User: The target is the Biotin/lipoyl attachment protein from Nocardiaceae, and the binder is an 80-residue minibinder.
Target sequence: MAIVTAEINASIWQVLVAVGDTVRADDEIMILESMKMEIPVTAPVDGVVTSIEAEPGAAVDVGSVLARIETP
Starting binder sequence: SLAAYAERLKAEFRRLAPEPRFQEIGDRFDALLDLMLSIFQSLAAEASPGERDDLERRYAKLMDAAFASAMRKVERERNQ

Predicted starting complex, target first:
Amino acid sequence: MAIVTAEINASIWQVLVAVGDTVRADDEIMILESMKMEIPVTAPVDGVVTSIEAEPGAAVDVGSVLARIETP
Amino acid sequence: SLAAYAERLKAEFRRLAPEPRFQEIGDRFDALLDLMLSIFQSLAAEASPGERDDLERRYAKLMDAAFASAMRKVERERNQ
């Protein structure tokens, strides 16, 4: 189980995956917005998305949980 | 160092997008890199050497993404 957390203070711009989706390491799973710049969040490992804790428009801080990925 | 890398990216943006109309994009880009550097420095202060190397790689990647985002905004404005 890998927990994906925010690395910058931002708001959620887009969520690109859904629970149940299979992802590979470095796949873009979300886009954050900070200072009007679009910053992708990537999967740290291969796996299946088991939760998405972020909704478009929500504010997040460093360490906020964004998603969970179950590894094979 | 990550601080030197951030300053290099700021300078490169100004070199590639020197037109006055892109000043605001540049200012926001500078601020974003400063934010990323500040977060990195705070985390690195409490990190082991191996953790610090990993943090540096992750924050350099974020800075690269910010640079790409800033340049996309410039290209959109130039193509209007």
The structures and binding outcomes we discuss are all computed by a structure prediction model; none is measured. Could L62A, in the binder's helix 3, boost the avidity of the binder for the target?

Model: No, it is predicted to reduce binding. In the starting design, the binder's L62 rests against the target's loop residue E7. A62 still reaches E7, but with a much smaller side chain. Elsewhere, the binder's K73 loses its hydrogen bond to the backbone of the target's K36, and both K73 and A70 lose their packing against the target's M37. A plausible reason is that alanine fills less space than leucine and the helix sits less well. The starting design remains the working design.

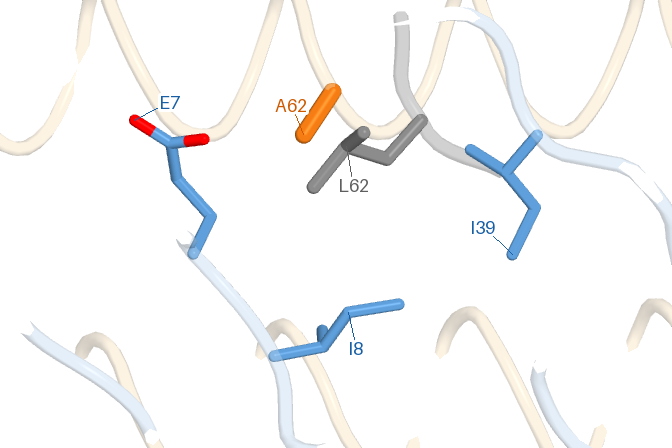
L62A in close-up, with the old side chain in gray, the new one in orange and the target's E7, I8 and I39 in blue. The close-ups each come from a single predicted structure, whose polar contacts are dashed; the discussion ignores those that don't recur across predictions.

User: Explain whether the A65F mutant gains or loses affinity for the target compared with the working design. This is also in helix 3.

Model: It gains affinity, by prediction. The binder's A65 touches only P40, on one of the target's strands. F65 covers P40 and reaches the neighboring I39 as well. Both are nonpolar, so the likely benefit is a larger greasy contact from a larger, aromatic side chain. A65F is carried forward, and the working design now has F65.

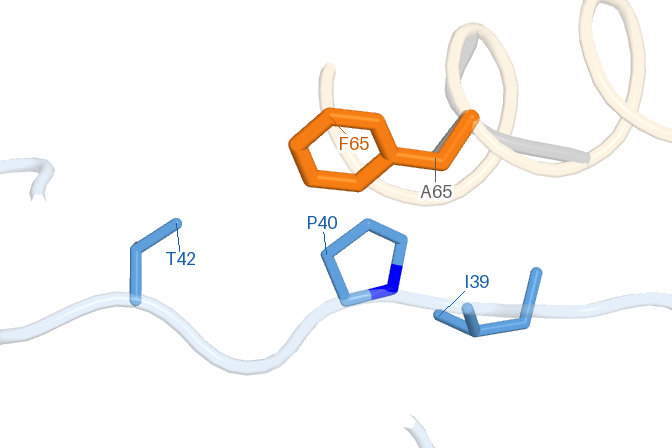
A65F in close-up, with the target's I39, P40 and T42.

User: Is the L43R mutant worse at binding than the working design? L43 is in helix 2 and has no steady contact with the target.

Model: No, they're predicted to be comparable. R43 forms a salt bridge with the target's E7, as opposite charges allow. But the binder's R58 already pairs with E7, and L62 loses its packing there in this mutant. The new charge pair may simply be offset by that loss. The mutation is not kept.

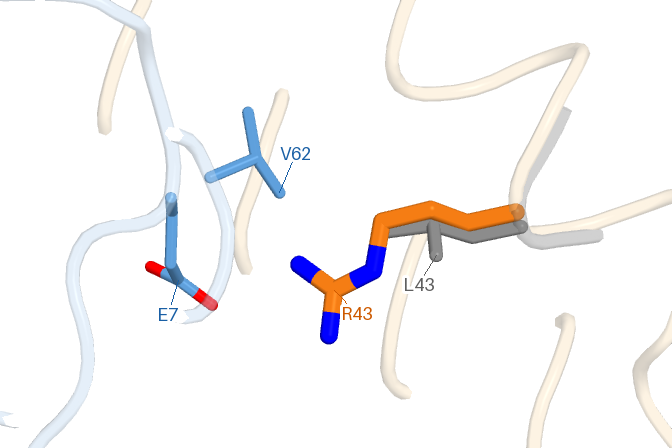
L43R in close-up, with the target's E7 and V62.

User: Does F65W reduce the binder's affinity for the target?

Model: No, the predicted affinity seems steady. F65 lies on the target's I39 and P40; W65 covers both and adds T42. Meanwhile the binder's K61 loses its salt bridge with the target's D26 and its hydrogen bond to T42. One aromatic replaces another here, so the main nonpolar contact survives, which may be why little changes. The working design keeps F65.

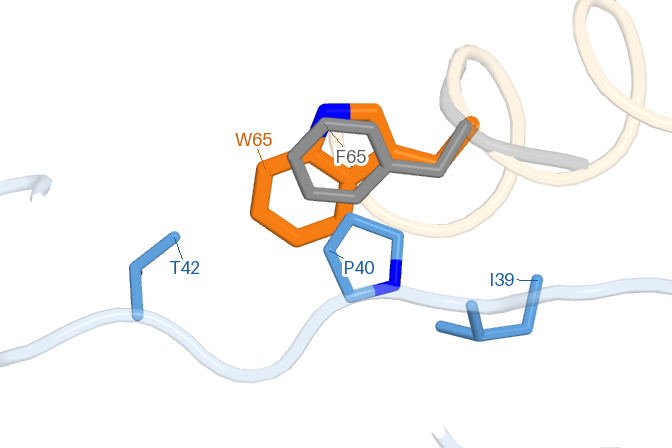
F65W in close-up, with the target's I39, P40 and T42.

User: Tell me what R28V, in helix 2, does to affinity for the target.

Model: It leaves it unchanged, as far as the model can tell. The binder's R28 lies against the target's K36, a pairing of like charges. V28 drops that contact and packs on the target's M35 and M37 instead, while the binder's L35 loses its hold on M35. Removing the like charge and gaining nonpolar contact might be expected to help, but the lost contacts may cancel that. R28 stays.

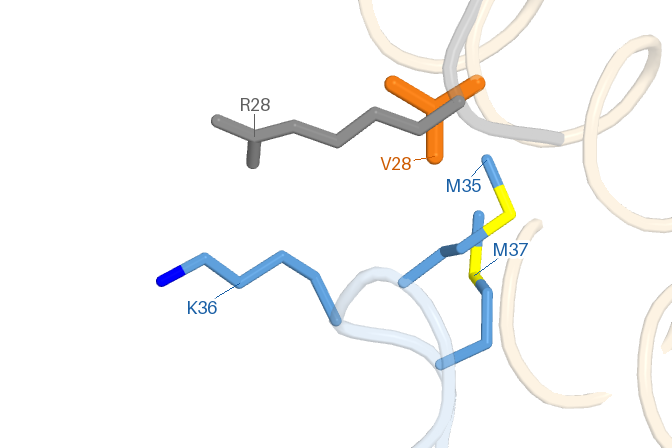
R28V in close-up, with the target's M35, K36 and M37.

User: Could F29L, next door in helix 2, boost the avidity of the binder for the target?

Model: No, binding is predicted to stay level. F29 only grazes the target's M37, and so does L29. Both side chains are nonpolar, and with so slight a contact the loss of the aromatic ring probably matters little. The working design is unchanged.

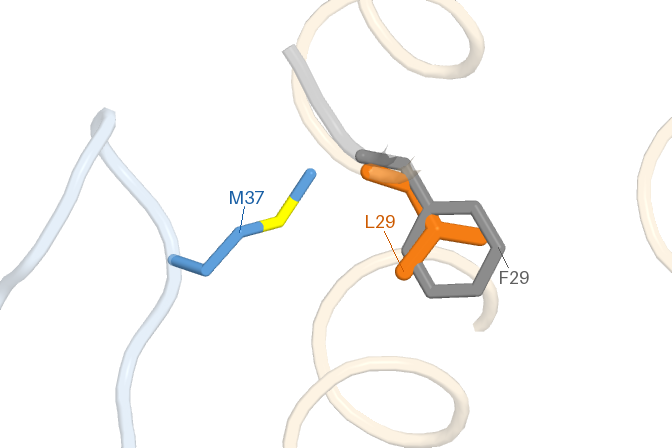
F29L in close-up, with the target's M37.

User: Explain whether the K61M mutant gains or loses affinity for the target compared with the working design.

Model: Neither; affinity is predicted to be conserved. The binder's K61, in helix 3, makes a salt bridge with the target's D26 and a hydrogen bond to T42. M61 has no charge to offer D26 and makes no steady contact with the target at all. The level result suggests that these polar contacts add little to predicted binding. F65W points the same way, since it also loses them and holds level. K61 is retained.

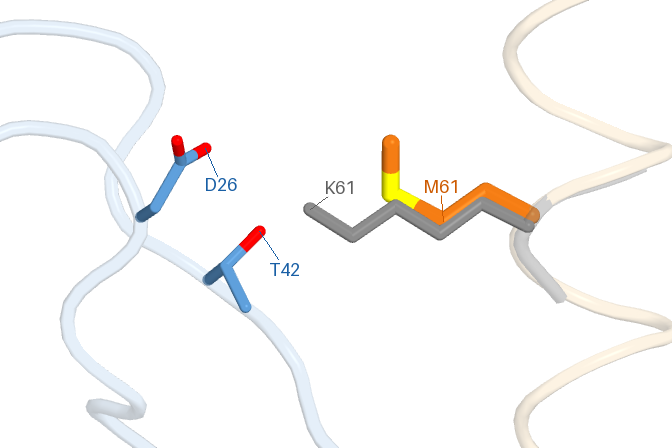
K61M in close-up, with the target's D26 and T42.

User: Is the R72P mutant worse at binding than the working design?

Model: Yes, it's predicted to be worse. The binder's R72, in helix 3, pairs its positive charge with the target's E38. P72 has no charge and touches nothing steadily. The binder's S69 and K73 pick up contacts with E38, but K73 loses its hydrogen bond to the backbone of K36 and its packing on M37. The lost charge may be to blame, but proline also fits poorly inside a helix, and this one mutant can't separate the two. R72 stays.

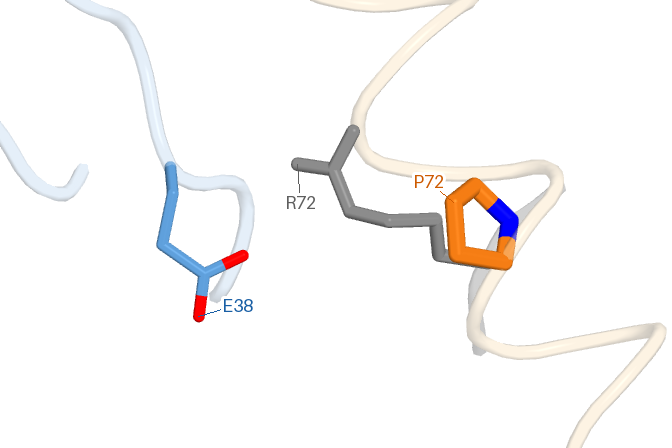
R72P in close-up, with the target's E38.

User: Does A70M reduce the binder's affinity for the target?

Model: Yes, the predicted affinity seems to decrease, and by a large margin. The binder's A70, in helix 3, sits against the target's M37. M70 still touches M37, but around it the binder's S69 loses its own packing on M37, K61 loses its hydrogen bond to T42, and L62 shifts from E7 to I39. The likely problem is size: a longer side chain seems to disturb its neighbors. The working design keeps A70.

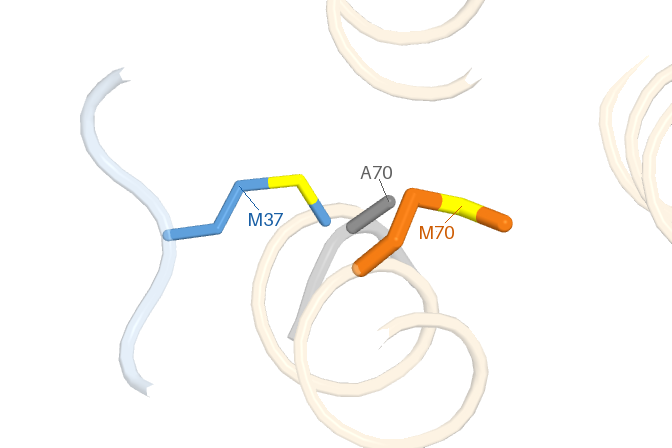
A70M in close-up, with the target's M37.

User: Tell me what R58Q, also in helix 3, does to affinity for the target.

Model: It lowers it sharply, by prediction. The binder's R58 makes a salt bridge with the target's E7. Glutamine is polar but uncharged, so it can't replace that charge pair. The model doesn't settle on a reliable placement for this mutant, so there are no new contacts to interpret. R58 remains.

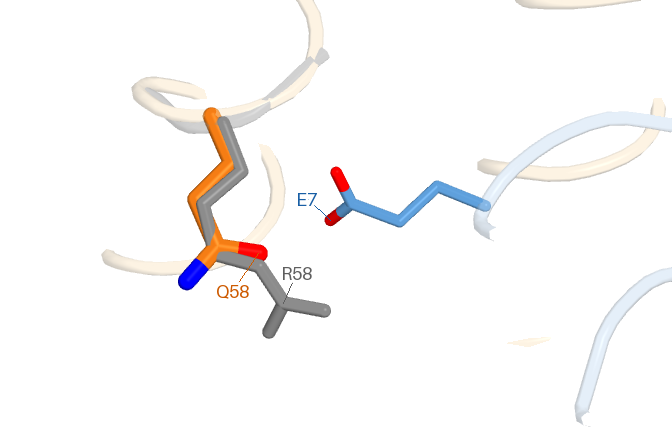
R58Q in close-up, with the mutant laid onto the earlier design's pose and the target's E7 shown.

User: Could L35D, in helix 2, boost the avidity of the binder for the target?

Model: Yes, it is predicted to boost binding. That isn't obvious from the contacts: L35 packs on the target's M35, while D35 has no steady contact with the target. The binder's R28 now reaches M35, but K61 loses its hydrogen bond to T42. The contacts don't really account for the gain. L35D is carried forward, so the working design now has both F65 and D35.

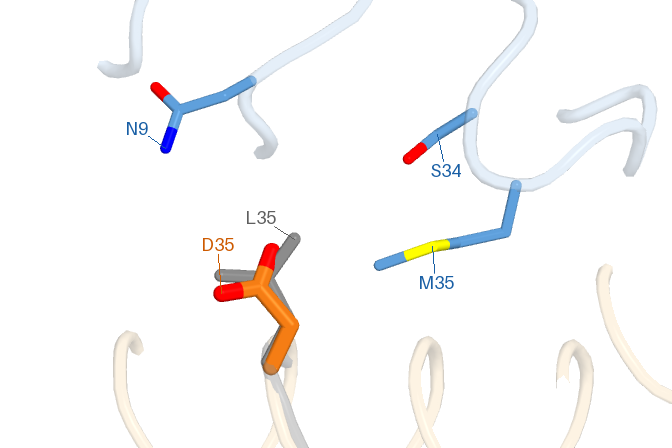
L35D in close-up, with the target's N9, S34 and M35.

User: Explain whether the Y59R mutant gains or loses affinity for the target compared with the working design.

Model: It loses affinity in the prediction. The binder's Y59, in helix 3, packs on the target's E7 and hydrogen-bonds to its backbone, and R59 does both as well. The one contact lost is elsewhere, where the binder's I39 comes away from the target's I8. So the direct contacts don't explain the drop; losing the aromatic ring may contribute. Y59 stays.

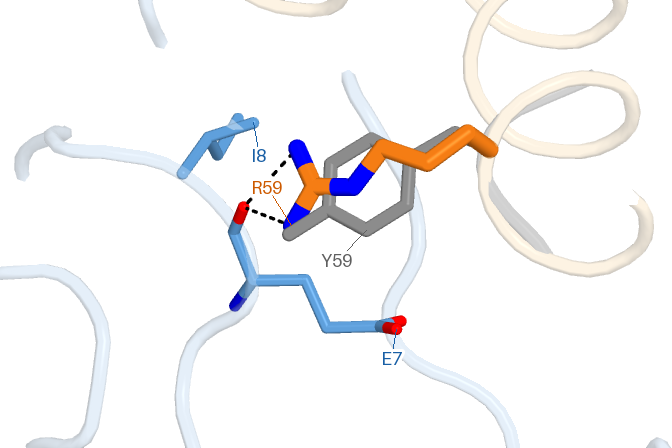
Y59R in close-up, with the target's E7 and I8.

User: Is the R76A mutant worse at binding than the working design?

Model: No, they're predicted to be comparable. R76 lies further along helix 3 and has no steady contact with the target, and neither does A76. With no contact to lose, a level result makes sense. R76 is kept.

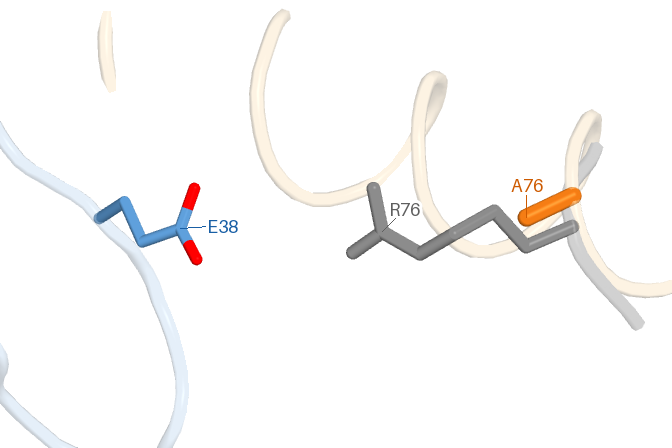
R76A in close-up, with the target's E38.

User: Does A70W reduce the binder's affinity for the target?

Model: Yes, the predicted affinity seems to decrease, again by a lot. W70 gains plenty on paper: it packs on the target's K36 and M37 and hydrogen-bonds to the backbone of E38. But the binder's L62 loses E7, M36 loses I39, and R28 moves from M35 to M37. As with A70M, the side chain is probably too big for this spot, and its own new contacts don't make up for the disruption. A70 stays.

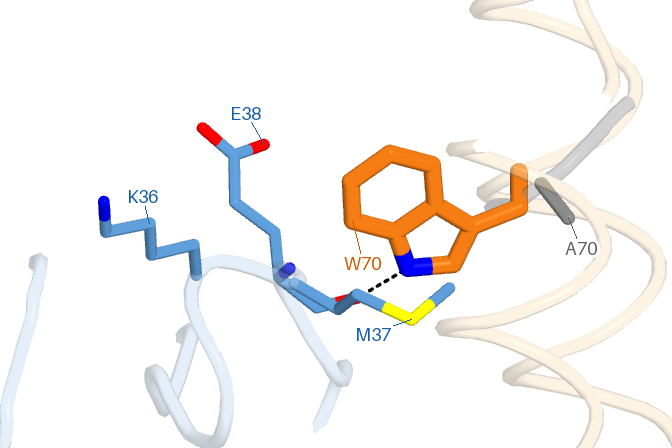
A70W in close-up, with the old binder laid onto the new pose and the target's K36, M37 and E38 shown.

User: Tell me what S69R does to affinity for the target.

Model: It lowers it, with a large predicted drop. The binder's S69, in helix 3, packs on the target's M37 and E38 and hydrogen-bonds to the backbone of E38. R69 forms salt bridges with the target's E28 and E38 and packs on P40, but gives up the backbone hydrogen bond and M37. Nearby, F65 loses I39 and L62 loses E7. Arginine's bulk is the likely trouble, since its charge does find partners. S69 remains.

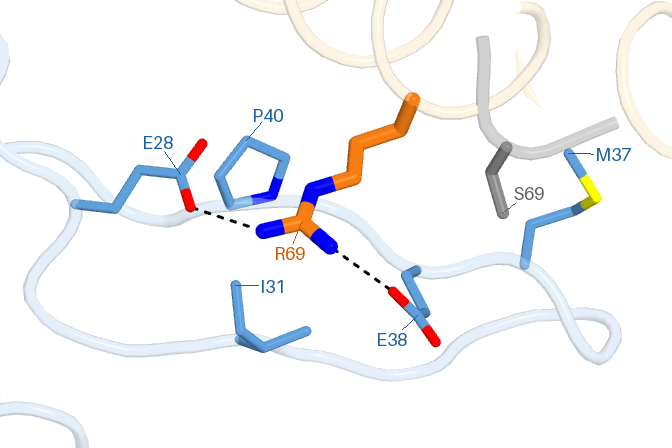
S69R in close-up, with the target's E28, I31, M37, E38 and P40.

User: Could R58N boost the avidity of the binder for the target?

Model: No, it is predicted to reduce binding, and severely. N58 is shorter than arginine and uncharged, and it hardly meets the target's E7, so the salt bridge is gone. The binder's R72 also loses its salt bridge with E38, and M36 loses I39, though S69 gains a hydrogen bond to E38. Together with R58Q, this suggests that a polar side chain without the positive charge is not enough here. The working design keeps R58.

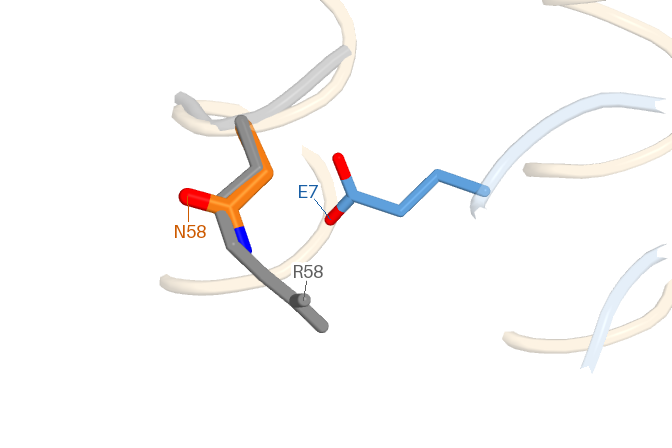
R58N in close-up, with the target's E7.

User: Which design comes out best overall?

Model: The one carrying A65F and L35D, which is predicted to bind better than the starting design.
Final binder sequence: SLAAYAERLKAEFRRLAPEPRFQEIGDRFDALLDDMLSIFQSLAAEASPGERDDLERRYAKLMDFAFASAMRKVERERNQ

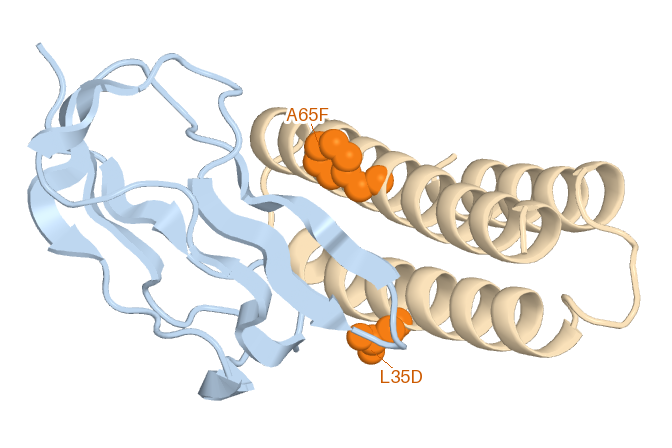
The whole final complex, with the target in pale blue, the binder in pale orange and the side chains that differ from the start as orange spheres.

User: So what does this target want from a binder?

Model: The predictions favor a helix 3 that fits closely, with the right side chain at each position. Position 58 wants arginine to pair with the target's E7, as both uncharged replacements fall far behind. An extra arginine at 43 also reaches E7 but brings no predicted gain.

Position 65 wants a large aromatic over the target's I39 and P40; phenylalanine and tryptophan look equivalent. Position 62 favors leucine over alanine, and 59 favors tyrosine over arginine, though the reason there is less clear.

Positions 69 and 70 want small residues, serine and alanine, close to the target's M37 and E38. Avoid bulk there, even when it brings new contacts of its own. At 72, keep arginine facing E38 and avoid proline, though whether charge or helix shape matters more is open.

In helix 2, aspartate is favored over leucine at 35, for reasons the contacts don't show. Positions 28, 29, 43, 61 and 76 tolerate the single changes tried. The binder's A31, L32, M36 and I39 cover nonpolar target residues such as M35, I8 and V62, but no mutation tests them, so their importance is only an inference.